The target was small ribosomal subunit protein bS20 from Cytomitobacter: MANHTATKKRIRRDLKVRKSNKHDMSKLRTVVKSLKKSIENKENNADLFRKTQAYISKCGQKRIIHPANADRKISKLSKMFHSTV

The starting binder was an antibody Fv: VH: EVQLQESGPSLVKPSQTLSLTCSVTGDSKKNGYWSWIRKFPGNKLEYMGYITRSGSPTYHPSLKSRISITRDTSKNQHYLQLSSVTTEDTATYYCANYVGDYWGEGTLVTVSA VL: DIVLTQSPATLSVTPGDSVSLSCRASQSVYDLLHWYQQKSHESPRLLIKYADTLQSGIPSRFSGSGSGTDFTLSINSVETEDFGMYFCQQWFGSPLTFGGGTKLEIK

Backbone model:
Amino acid sequence: MANHTATKKRIRRDLKVRKSNKHDMSKLRTVVKSLKKSIENKENNADLFRKTQAYISKCGQKRIIHPANADRKISKLSKMFHSTV
Amino acid sequence: EVQLQESGPSLVKPSQTLSLTCSVTGDSKKNGYWSWIRKFPGNKLEYMGYITRSGSPTYHPSLKSRISITRDTSKNQHYLQLSSVTTEDTATYYCANYVGDYWGEGTLVTVSA
Amino acid sequence: DIVLTQSPATLSVTPGDSVSLSCRASQSVYDLLHWYQQKSHESPRLLIKYADTLQSGIPSRFSGSGSGTDFTLSINSVETEDFGMYFCQQWFGSPLTFGGGTKLEIK
């Protein structure tokens, strides 16, 4: 039979990880949306661009998104940004 | 077609400030991002920094205390100032657009007593 | 700083040879890697952007490949005008950095 104390510890750990991943995914969506809006409005904020790329890379490393999706986002957003500068 | 041209002194004494101008002609009259790059003896390239469309610069950390990049959009010019130069700042200086598909001809600056 | 290590430092070839130049990054730069050519007394010329995209006006004998940390510039059938320096540059991390270069010279 499973250890009651070990089962409760595992459940608490799983909930903490799930909450952290939800926060990271929400932040990722916000940052990417802000960058795309900046590009569409011809604001071309290089500082926002660099910070967004770094955060997408972090999310891929943490597997908040699939690493292949992180690679595609980084490449696509870089090409989009560079076409406006 | 965009053309860039560096201008300024070719000889600067140690401890002085190196000042260069990049003049931009052609389609570059649109607001763009502009960069300074230098090439040392021995073929080492260093990306010194760039200035955004709004005039906000970003600098290489090793130069941050003594570099200034500015622009004058009415003249289609951007400028490099590098203070407290030493002989280690002897290099060919290039201006370029941020994405690197247009470069000036380069200007050799020698720092010597 | 992201370090780009180019090899070989010098490559001696005969016109008509096909060659490959290597650029290795100290951490992933994804596909944000550009290749430049610089001939004597000229400014750098962008050849390849985003690892594999040939710039307009560059001969099709040039091609690029790679992603992450390992990148290759290939020249199919080297011509006499191709001799000179070749540099890679990464566009992912700050500061932007260049490789040390590969000299392509006539044998």
């Amino acid at each position: 039979m499973a250890n009651h104390t070990a089962t409760k510890k595992r459940i608490r750990r799983d909930l903490k990880v799930r909450k952290s991943n939800k926060h990271d995914m929400s932040k990722l969506r916000t940052v990417v949306k802000s960058l795309k809006k900046s590009i569409e409005n011809k604001e071309n904020n290089a500082d926002l661009f660099r910070k967004t790329q770094a955060y997408i890379s972090k999310c891929g490393q943490k597997r908040i998104i699939h690493p292949a999706n992180a690679d595609r986002k980084i490449s696509k957003l870089s090409k989009m940004f560079h076409s406006t500068v | 077609e965009v053309q860039l041209q560096e201008s300024g002194p070719s000889l600067v004494k140690p401890s002085q400030t190196l000042s260069l101008t990049c003049s931009v002609t052609g389609d570059s009259k649109k607001n763009g991002y502009w960069s300074w790059i230098r090439k040392f003896p021995g073929n080492k390239l260093e990306y010194m920094g760039y200035i955004t469309r709004s005039g906000s610069p970003t600098y290489h950390p090793s130069l941050k205390s003594r570099i200034s990049i500015t622009r004058d959009t009415s003249k289609n010019q951007h400028y490099l100032q590098l203070s407290s130069v030493t002989t280690e700042d002897t290099a060919t200086y290039y201006c370029a657009n941020y994405v690197g598909d247009y470069w000036g001809e380069g200007t050799l600056v020698t720092v010597s007593a | 700083d992201i370090v780009l290590t180019q090899s070989p430092a010098t490559l001696s070839v005969t016109p008509g040879d096909s060659v490959s130049l290597s650029c290795r990054a100290s951490q992933s730069v994804y596909d944000l890697l550009h290749w430049y050519q610089q001939k004597s007394h000229e400014s750098p010329r962008l050849l390849i952007k985003y690892a594999d995209t040939l710039q307009s006006g560059i001969p099709s004998r040039f091609s690029g490949s790679g992603s992450g940390t390992d990148f290759t510039l290939s020249i199919n059938s080297v011509e006499t005008e191709d001799f000179g320096m070749y540099f890679c540059q990464q566009w992912f991390g700050s500061p932007l950095t260049f490789g040390g270069g590969t000299k392509l010279e006539i044998k």

Binder residues are marked HC (heavy chain) or LC (light chain) and numbered sequentially along each chain. All structures and binding effects here were computed, and would need experiments to confirm them.

The site was mostly helical. HC Tyr33 lay against target Ala46, Phe81 and Val85, while HC Tyr98 and the backbones of LC Trp91 and Phe92 hydrogen-bonded to target Arg50. HC Val99, LC Tyr50 and LC Trp91 surrounded target His82, and CDR-L1 spanned target Ser57, Asp71, Ile74, Ser75 and Ser78. Each mutant was compared with the baseline, the best design up to that point.

The first mutant combined HC p.Tyr98Arg with LC p.Leu32Arg and scored far below the baseline. No reliable pose emerged. The original residues had contacted target Arg50, Val85 and Ser78, and a new positive charge beside target Arg50 may have been repelled.

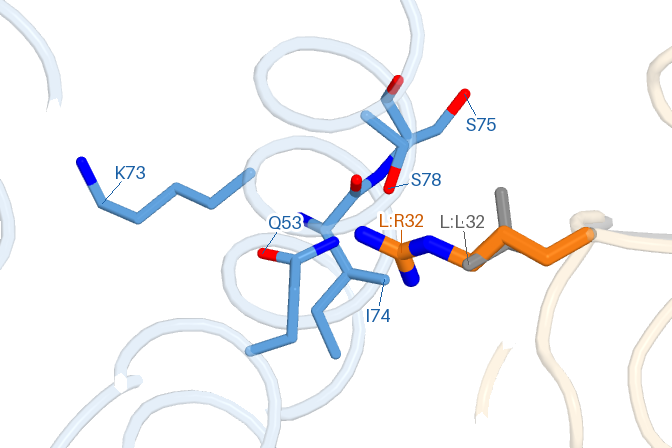
LC p.Leu32Arg is overlaid on the earlier pose near target Ile74 and Ser78, with the old side chain gray, the new one orange and target residues blue. Throughout, dashed lines are the polar contacts of just the one model drawn; the text follows the consensus of the predictions, so the two can differ.

HC p.Val99Phe with LC p.Asp31Ser gave a large predicted loss. The valine had rested against target His82, and the aspartate had hydrogen-bonded to target Ser75. A phenyl ring might have crowded the histidine, but the new complex was too uncertain to tell.

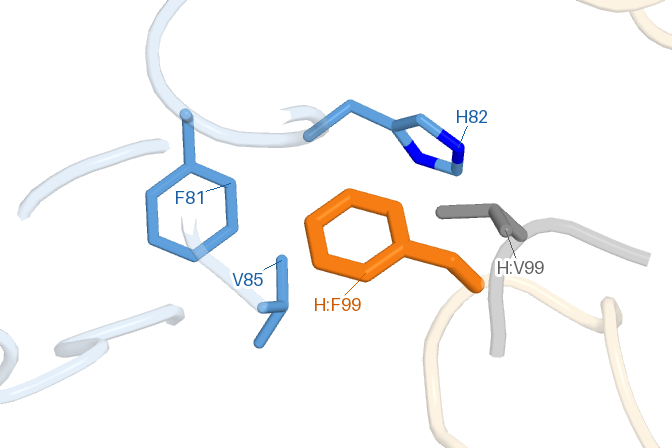
HC p.Val99Phe is shown with target Phe81, His82 and Val85.

Together, HC p.Thr58Tyr, LC p.Leu32Glu and LC p.Leu96Trp were computed to be strongly unfavorable. HC Thr58 had made no consistent contact, LC Leu32 had met target Ser78, and LC Leu96 had only grazed target Arg50. The two added aromatics may have been hard to accommodate, though no dependable structure was available to check.

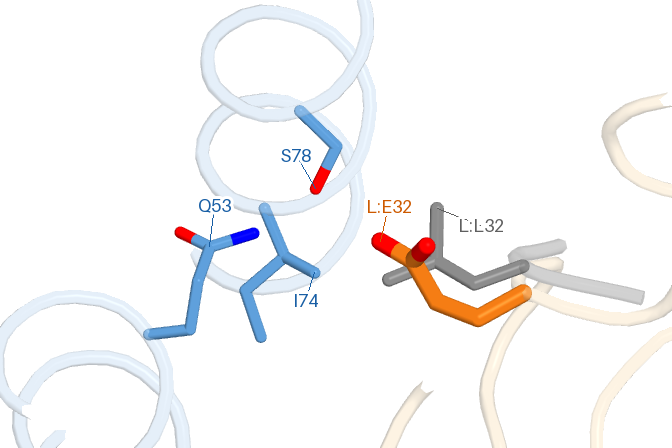
LC p.Leu32Glu is overlaid on the earlier pose beside target Gln53, Ile74 and Ser78.

A mutant carrying HC p.Arg53Lys and LC p.Leu32Tyr was predicted to bind much worse. The arginine had touched target Asn44 and hydrogen-bonded to the backbone of target Thr84. Lysine offers fewer bonding geometries, and tyrosine needs more room than leucine, but without a settled pose both explanations remained guesses.

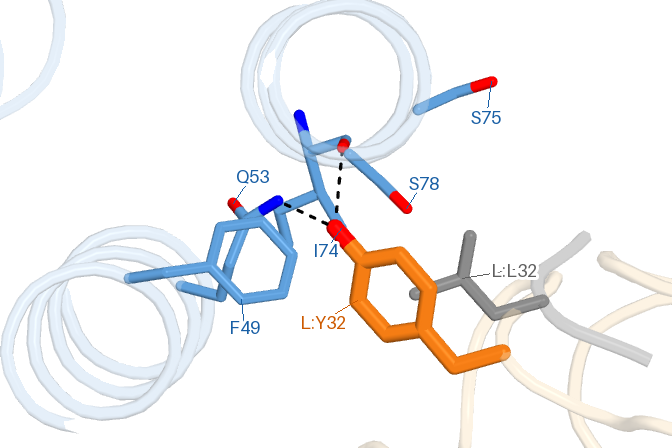
LC p.Leu32Tyr appears with target Phe49, Ile74 and Ser78.

With HC p.Tyr33Trp, HC p.Thr58Tyr and LC p.Trp91Ile, the antibody was less likely to bind, by the model. Its placement was unresolved. LC Trp91 had linked target Arg50 and His82, and isoleucine plausibly could not replace its broad ring against the histidine, although the other edits could also have contributed.

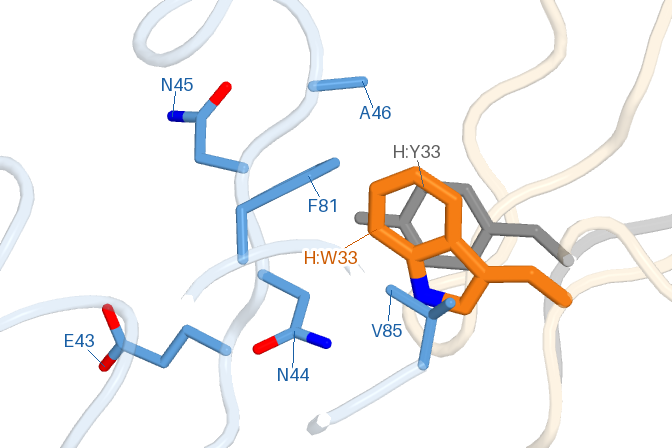
HC p.Tyr33Trp is drawn with target Ala46, Phe81 and Val85.

HC p.Val99Thr, LC p.Asp31Ser and LC p.Leu32Glu produced a predicted gain, and all were carried forward. HC Thr99, similar in shape to valine, stayed against target His82, which HC Tyr98 now also touched. LC Glu32 replaced simple packing with a hydrogen bond to target Ser78, whose hydroxyl suits a carboxylate partner. These changes apparently outweighed losing the bond from LC position 31 to target Ser75 and the contacts of LC Tyr50 with target His82. The same serine and glutamate had appeared in lower-scoring mutants, so the accompanying edits mattered.

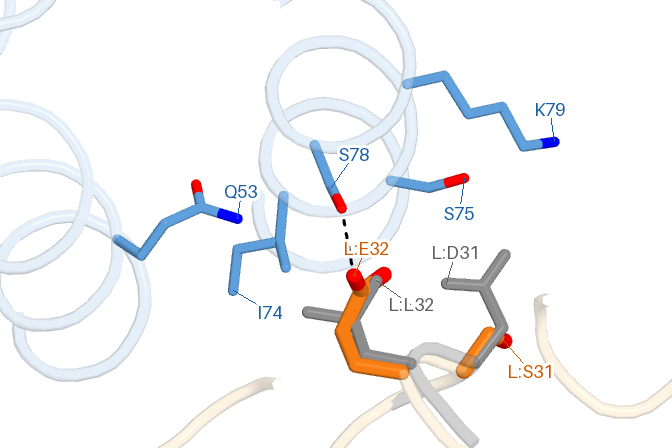
LC p.Leu32Glu and LC p.Asp31Ser are shown with target Ile74, Ser75 and Ser78.

The pairing of HC p.Gly32Lys and HC p.Tyr33Trp scored above the baseline and replaced it. HC position 32 only brushed target Val85, before and after. The tryptophan kept the packing against target Asn44, Ala46, Phe81 and Val85, but lacked the tyrosine's hydrogen bond to the target Asn44 backbone. Its larger ring may have covered this mostly nonpolar patch better, though neither edit was tested alone.

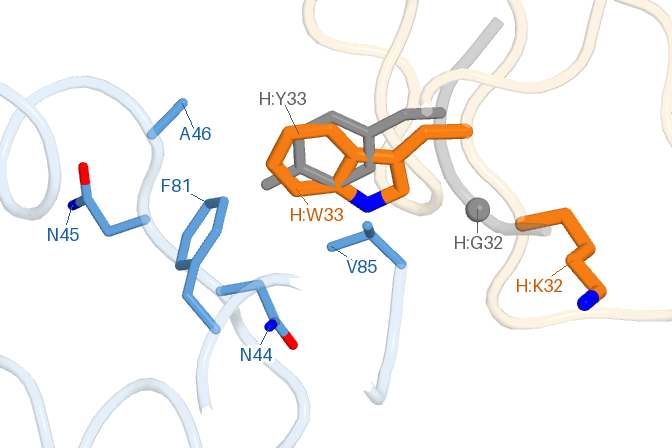
HC p.Tyr33Trp and HC p.Gly32Lys appear with target Asn44, Ala46, Phe81 and Val85.

Next, HC p.Tyr50Phe with LC p.Tyr30His was computed to be favorable, and both edits joined the baseline. HC Phe50 settled against target Ala46, which the tyrosine had by then only skimmed. LC His30 kept the hydrogen bond to target Ser57 and the packing against target Ile74, and added a bond to target Asp71. Histidine's two ring nitrogens may explain its fit between these polar partners. Elsewhere, LC Glu32 reached target Ile74, LC Tyr50 regained its bond to target His82, and target Asn44 exchanged its contacts with HC Trp33 and Arg53 for packing with HC Thr52.

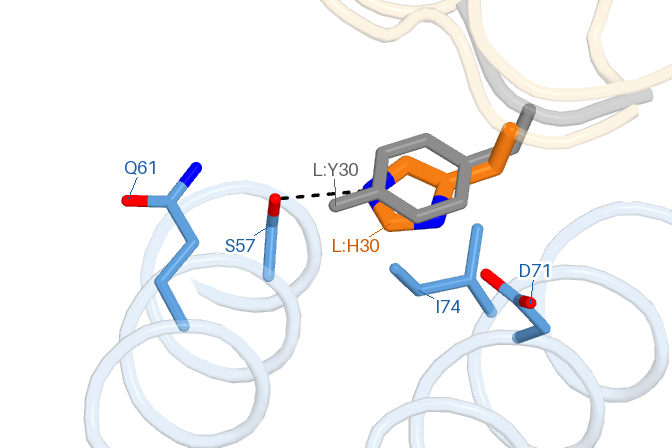
LC p.Tyr30His is shown with target Ser57, Asp71 and Ile74.

Combining HC p.Phe50Ile and LC p.His30Asp brought a large predicted loss. The complex could not be modelled with confidence. The edits removed the ring against target Ala46 and put a negative charge where histidine had bonded to target Asp71, making repulsion a reasonable suspicion.

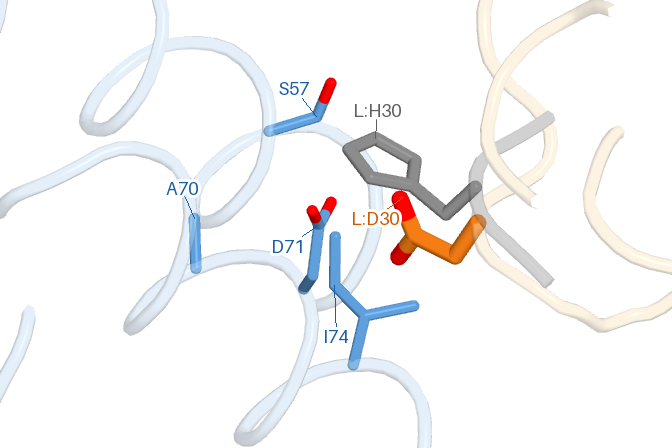
LC p.His30Asp is overlaid on the earlier pose near target Ser57, Asp71 and Ile74.

The mutant with LC p.Glu32Leu and LC p.Leu96Met was predicted to bind worse. The restored leucine lay against target Ile74 and Ser78 but could not hydrogen-bond to the serine. The methionine, like its predecessor, scarcely reached target Arg50. HC Tyr98 also lost its bond to that arginine, and LC Phe92 left target Ile74, so the cost may have been spread across the interface.

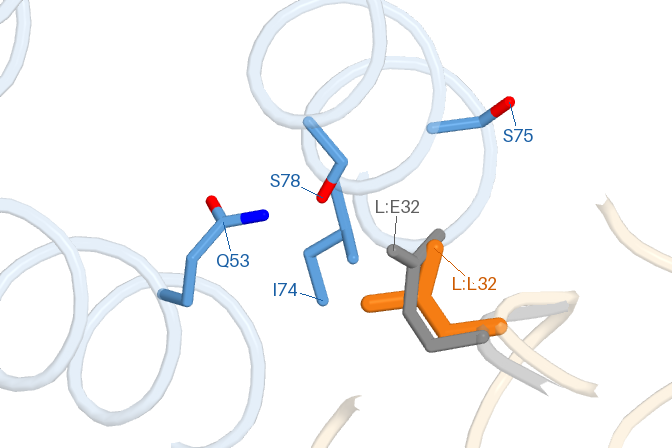
LC p.Glu32Leu is drawn with target Ile74 and Ser78.

LC p.Tyr50Asp plus LC p.Leu96Phe left the antibody far less likely to bind, by the model. The tyrosine had lain along target Lys79 and hydrogen-bonded to target His82. Aspartate might attract the lysine but lacks the ring's reach and surface. No trustworthy pose showed what it or the bulkier LC Phe96 did.

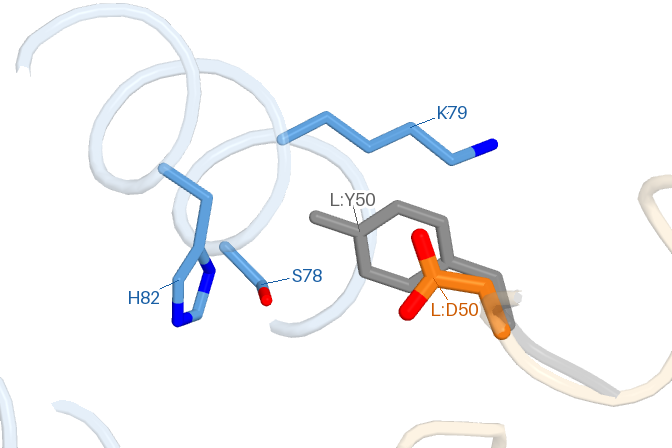
LC p.Tyr50Asp is overlaid on the earlier pose beside target Ser78, Lys79 and His82.

HC p.Thr99Asn with LC p.Glu32Tyr scored far below the baseline. The asparagine stayed against target His82 and bonded to its backbone. The tyrosine traded the hydrogen bond to target Ser78 for one to the target Ile74 backbone. Meanwhile, LC Phe92 lost its bond to target Arg50 and its packing against target Ile74, suggesting that the new bonds came at a neighbor's expense.

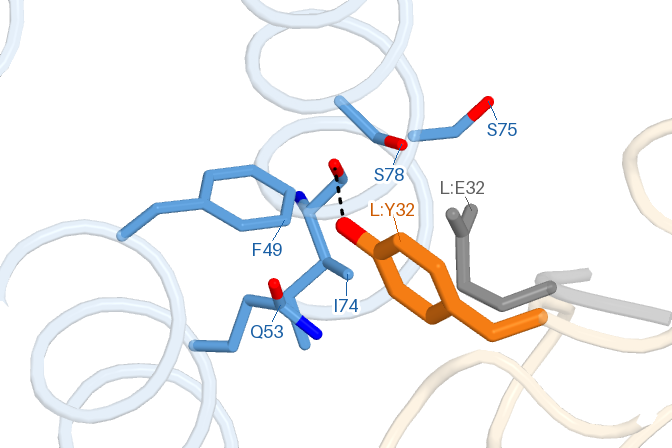
LC p.Glu32Tyr appears with target Phe49, Ile74 and Ser78.

The edits HC p.Trp33Val and HC p.Arg53Lys were computed to be highly unfavorable. Valine retained target Val85 but no longer reached target Ala46 or Phe81, and lysine lost the arginine's bond to the target Lys42 backbone. New contacts between HC Lys32 and target Val85 apparently could not compensate.

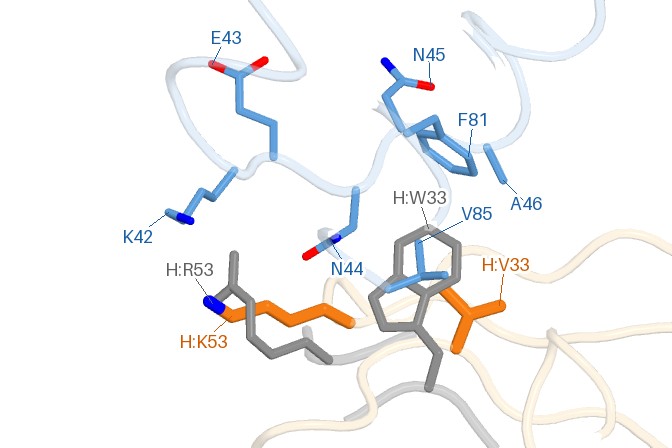
HC p.Trp33Val and HC p.Arg53Lys are shown with target Lys42, Ala46, Phe81 and Val85.

For HC p.Thr99Lys with LC p.Glu32Asp, the result was a large predicted loss. The lysine contacted target Val85 instead of His82. The shorter aspartate still bonded to target Ser78 but lost target Ile74, hinting that length mattered at LC position 32 as well as charge.

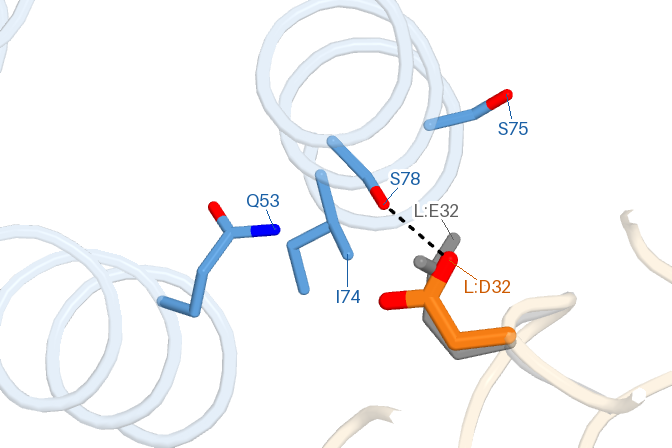
LC p.Glu32Asp is drawn with target Ile74 and Ser78.

A mutant bearing HC p.Thr99Asp and LC p.Gly93Ser was predicted to bind far worse. The aspartate only grazed target His82 and Val85, and the serine lost glycine's faint contact with target Arg50. HC Arg53 switched its bond from target Lys42 to Asn44. Stripping water from a carboxylate is costly, which may have disfavored it in the threonine's place.

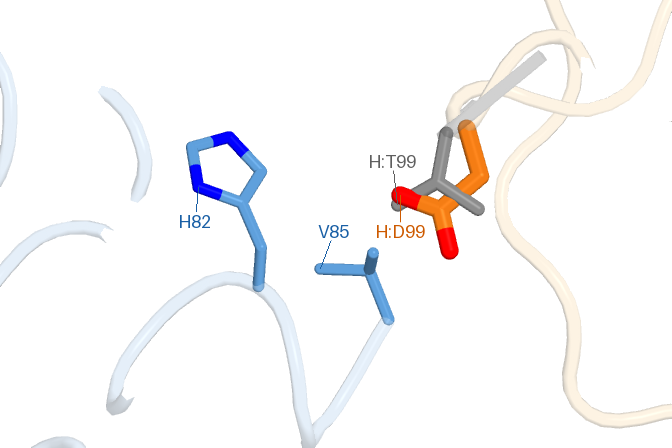
HC p.Thr99Asp appears with target His82 and Val85.

HC p.Ser54Glu together with LC p.Glu32Phe scored far below the baseline. HC position 54 remained peripheral, while the phenylalanine gave up target Ile74 and Ser78 for glancing contacts with target Phe49 and Gln53. HC Thr58 gained a bond to target Asn44, but LC His30 lost its bond to target Asp71 and HC Tyr98 left target His82, consistent with a shifted interface.

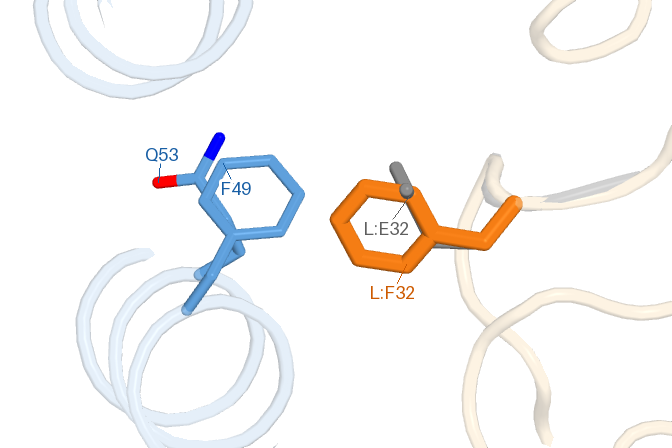
LC p.Glu32Phe is shown near target Phe49 and Gln53, with the old binder overlaid on the new pose.

The best design carried HC p.Gly32Lys, p.Tyr33Trp, p.Tyr50Phe and p.Val99Thr, with LC p.Tyr30His, p.Asp31Ser and p.Leu32Glu. It was predicted to bind far better than the start, with a confidently modelled interface.

Its sequence was: VH: EVQLQESGPSLVKPSQTLSLTCSVTGDSKKNKWWSWIRKFPGNKLEYMGFITRSGSPTYHPSLKSRISITRDTSKNQHYLQLSSVTTEDTATYYCANYTGDYWGEGTLVTVSA VL: DIVLTQSPATLSVTPGDSVSLSCRASQSVHSELHWYQQKSHESPRLLIKYADTLQSGIPSRFSGSGSGTDFTLSINSVETEDFGMYFCQQWFGSPLTFGGGTKLEIK

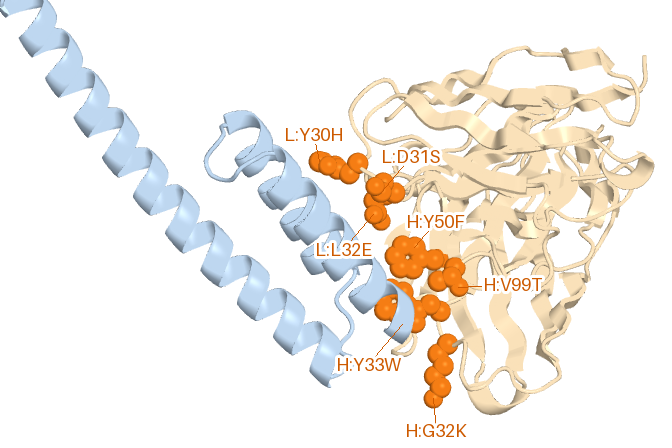
The final complex is shown with the target pale blue, the binder pale orange and side chains that differ from the start as orange spheres.

Because edits always came in groups, each position's preference remained an inference. The predictions favored aromatics on the nonpolar patch: HC Trp33 over target Ala46, Phe81 and Val85, with HC Phe50 also on the alanine. In CDR-L1 they favored side chains that both packed and hydrogen-bonded, namely LC His30 at target Ser57 and Asp71, and LC Glu32 at target Ile74 and Ser78. Around target Arg50 and His82, they favored a small, neutral HC Thr99 and keeping the aromatics HC Tyr98 and LC Tyr50, Trp91 and Phe92. HC Arg53 was best retained for the target loop at Lys42. They disfavored combinations that put a ring, arginine or a shorter acid at LC 32, bulk or charge at HC 99, aspartate at LC 30 or 50, or a small side chain at HC 33.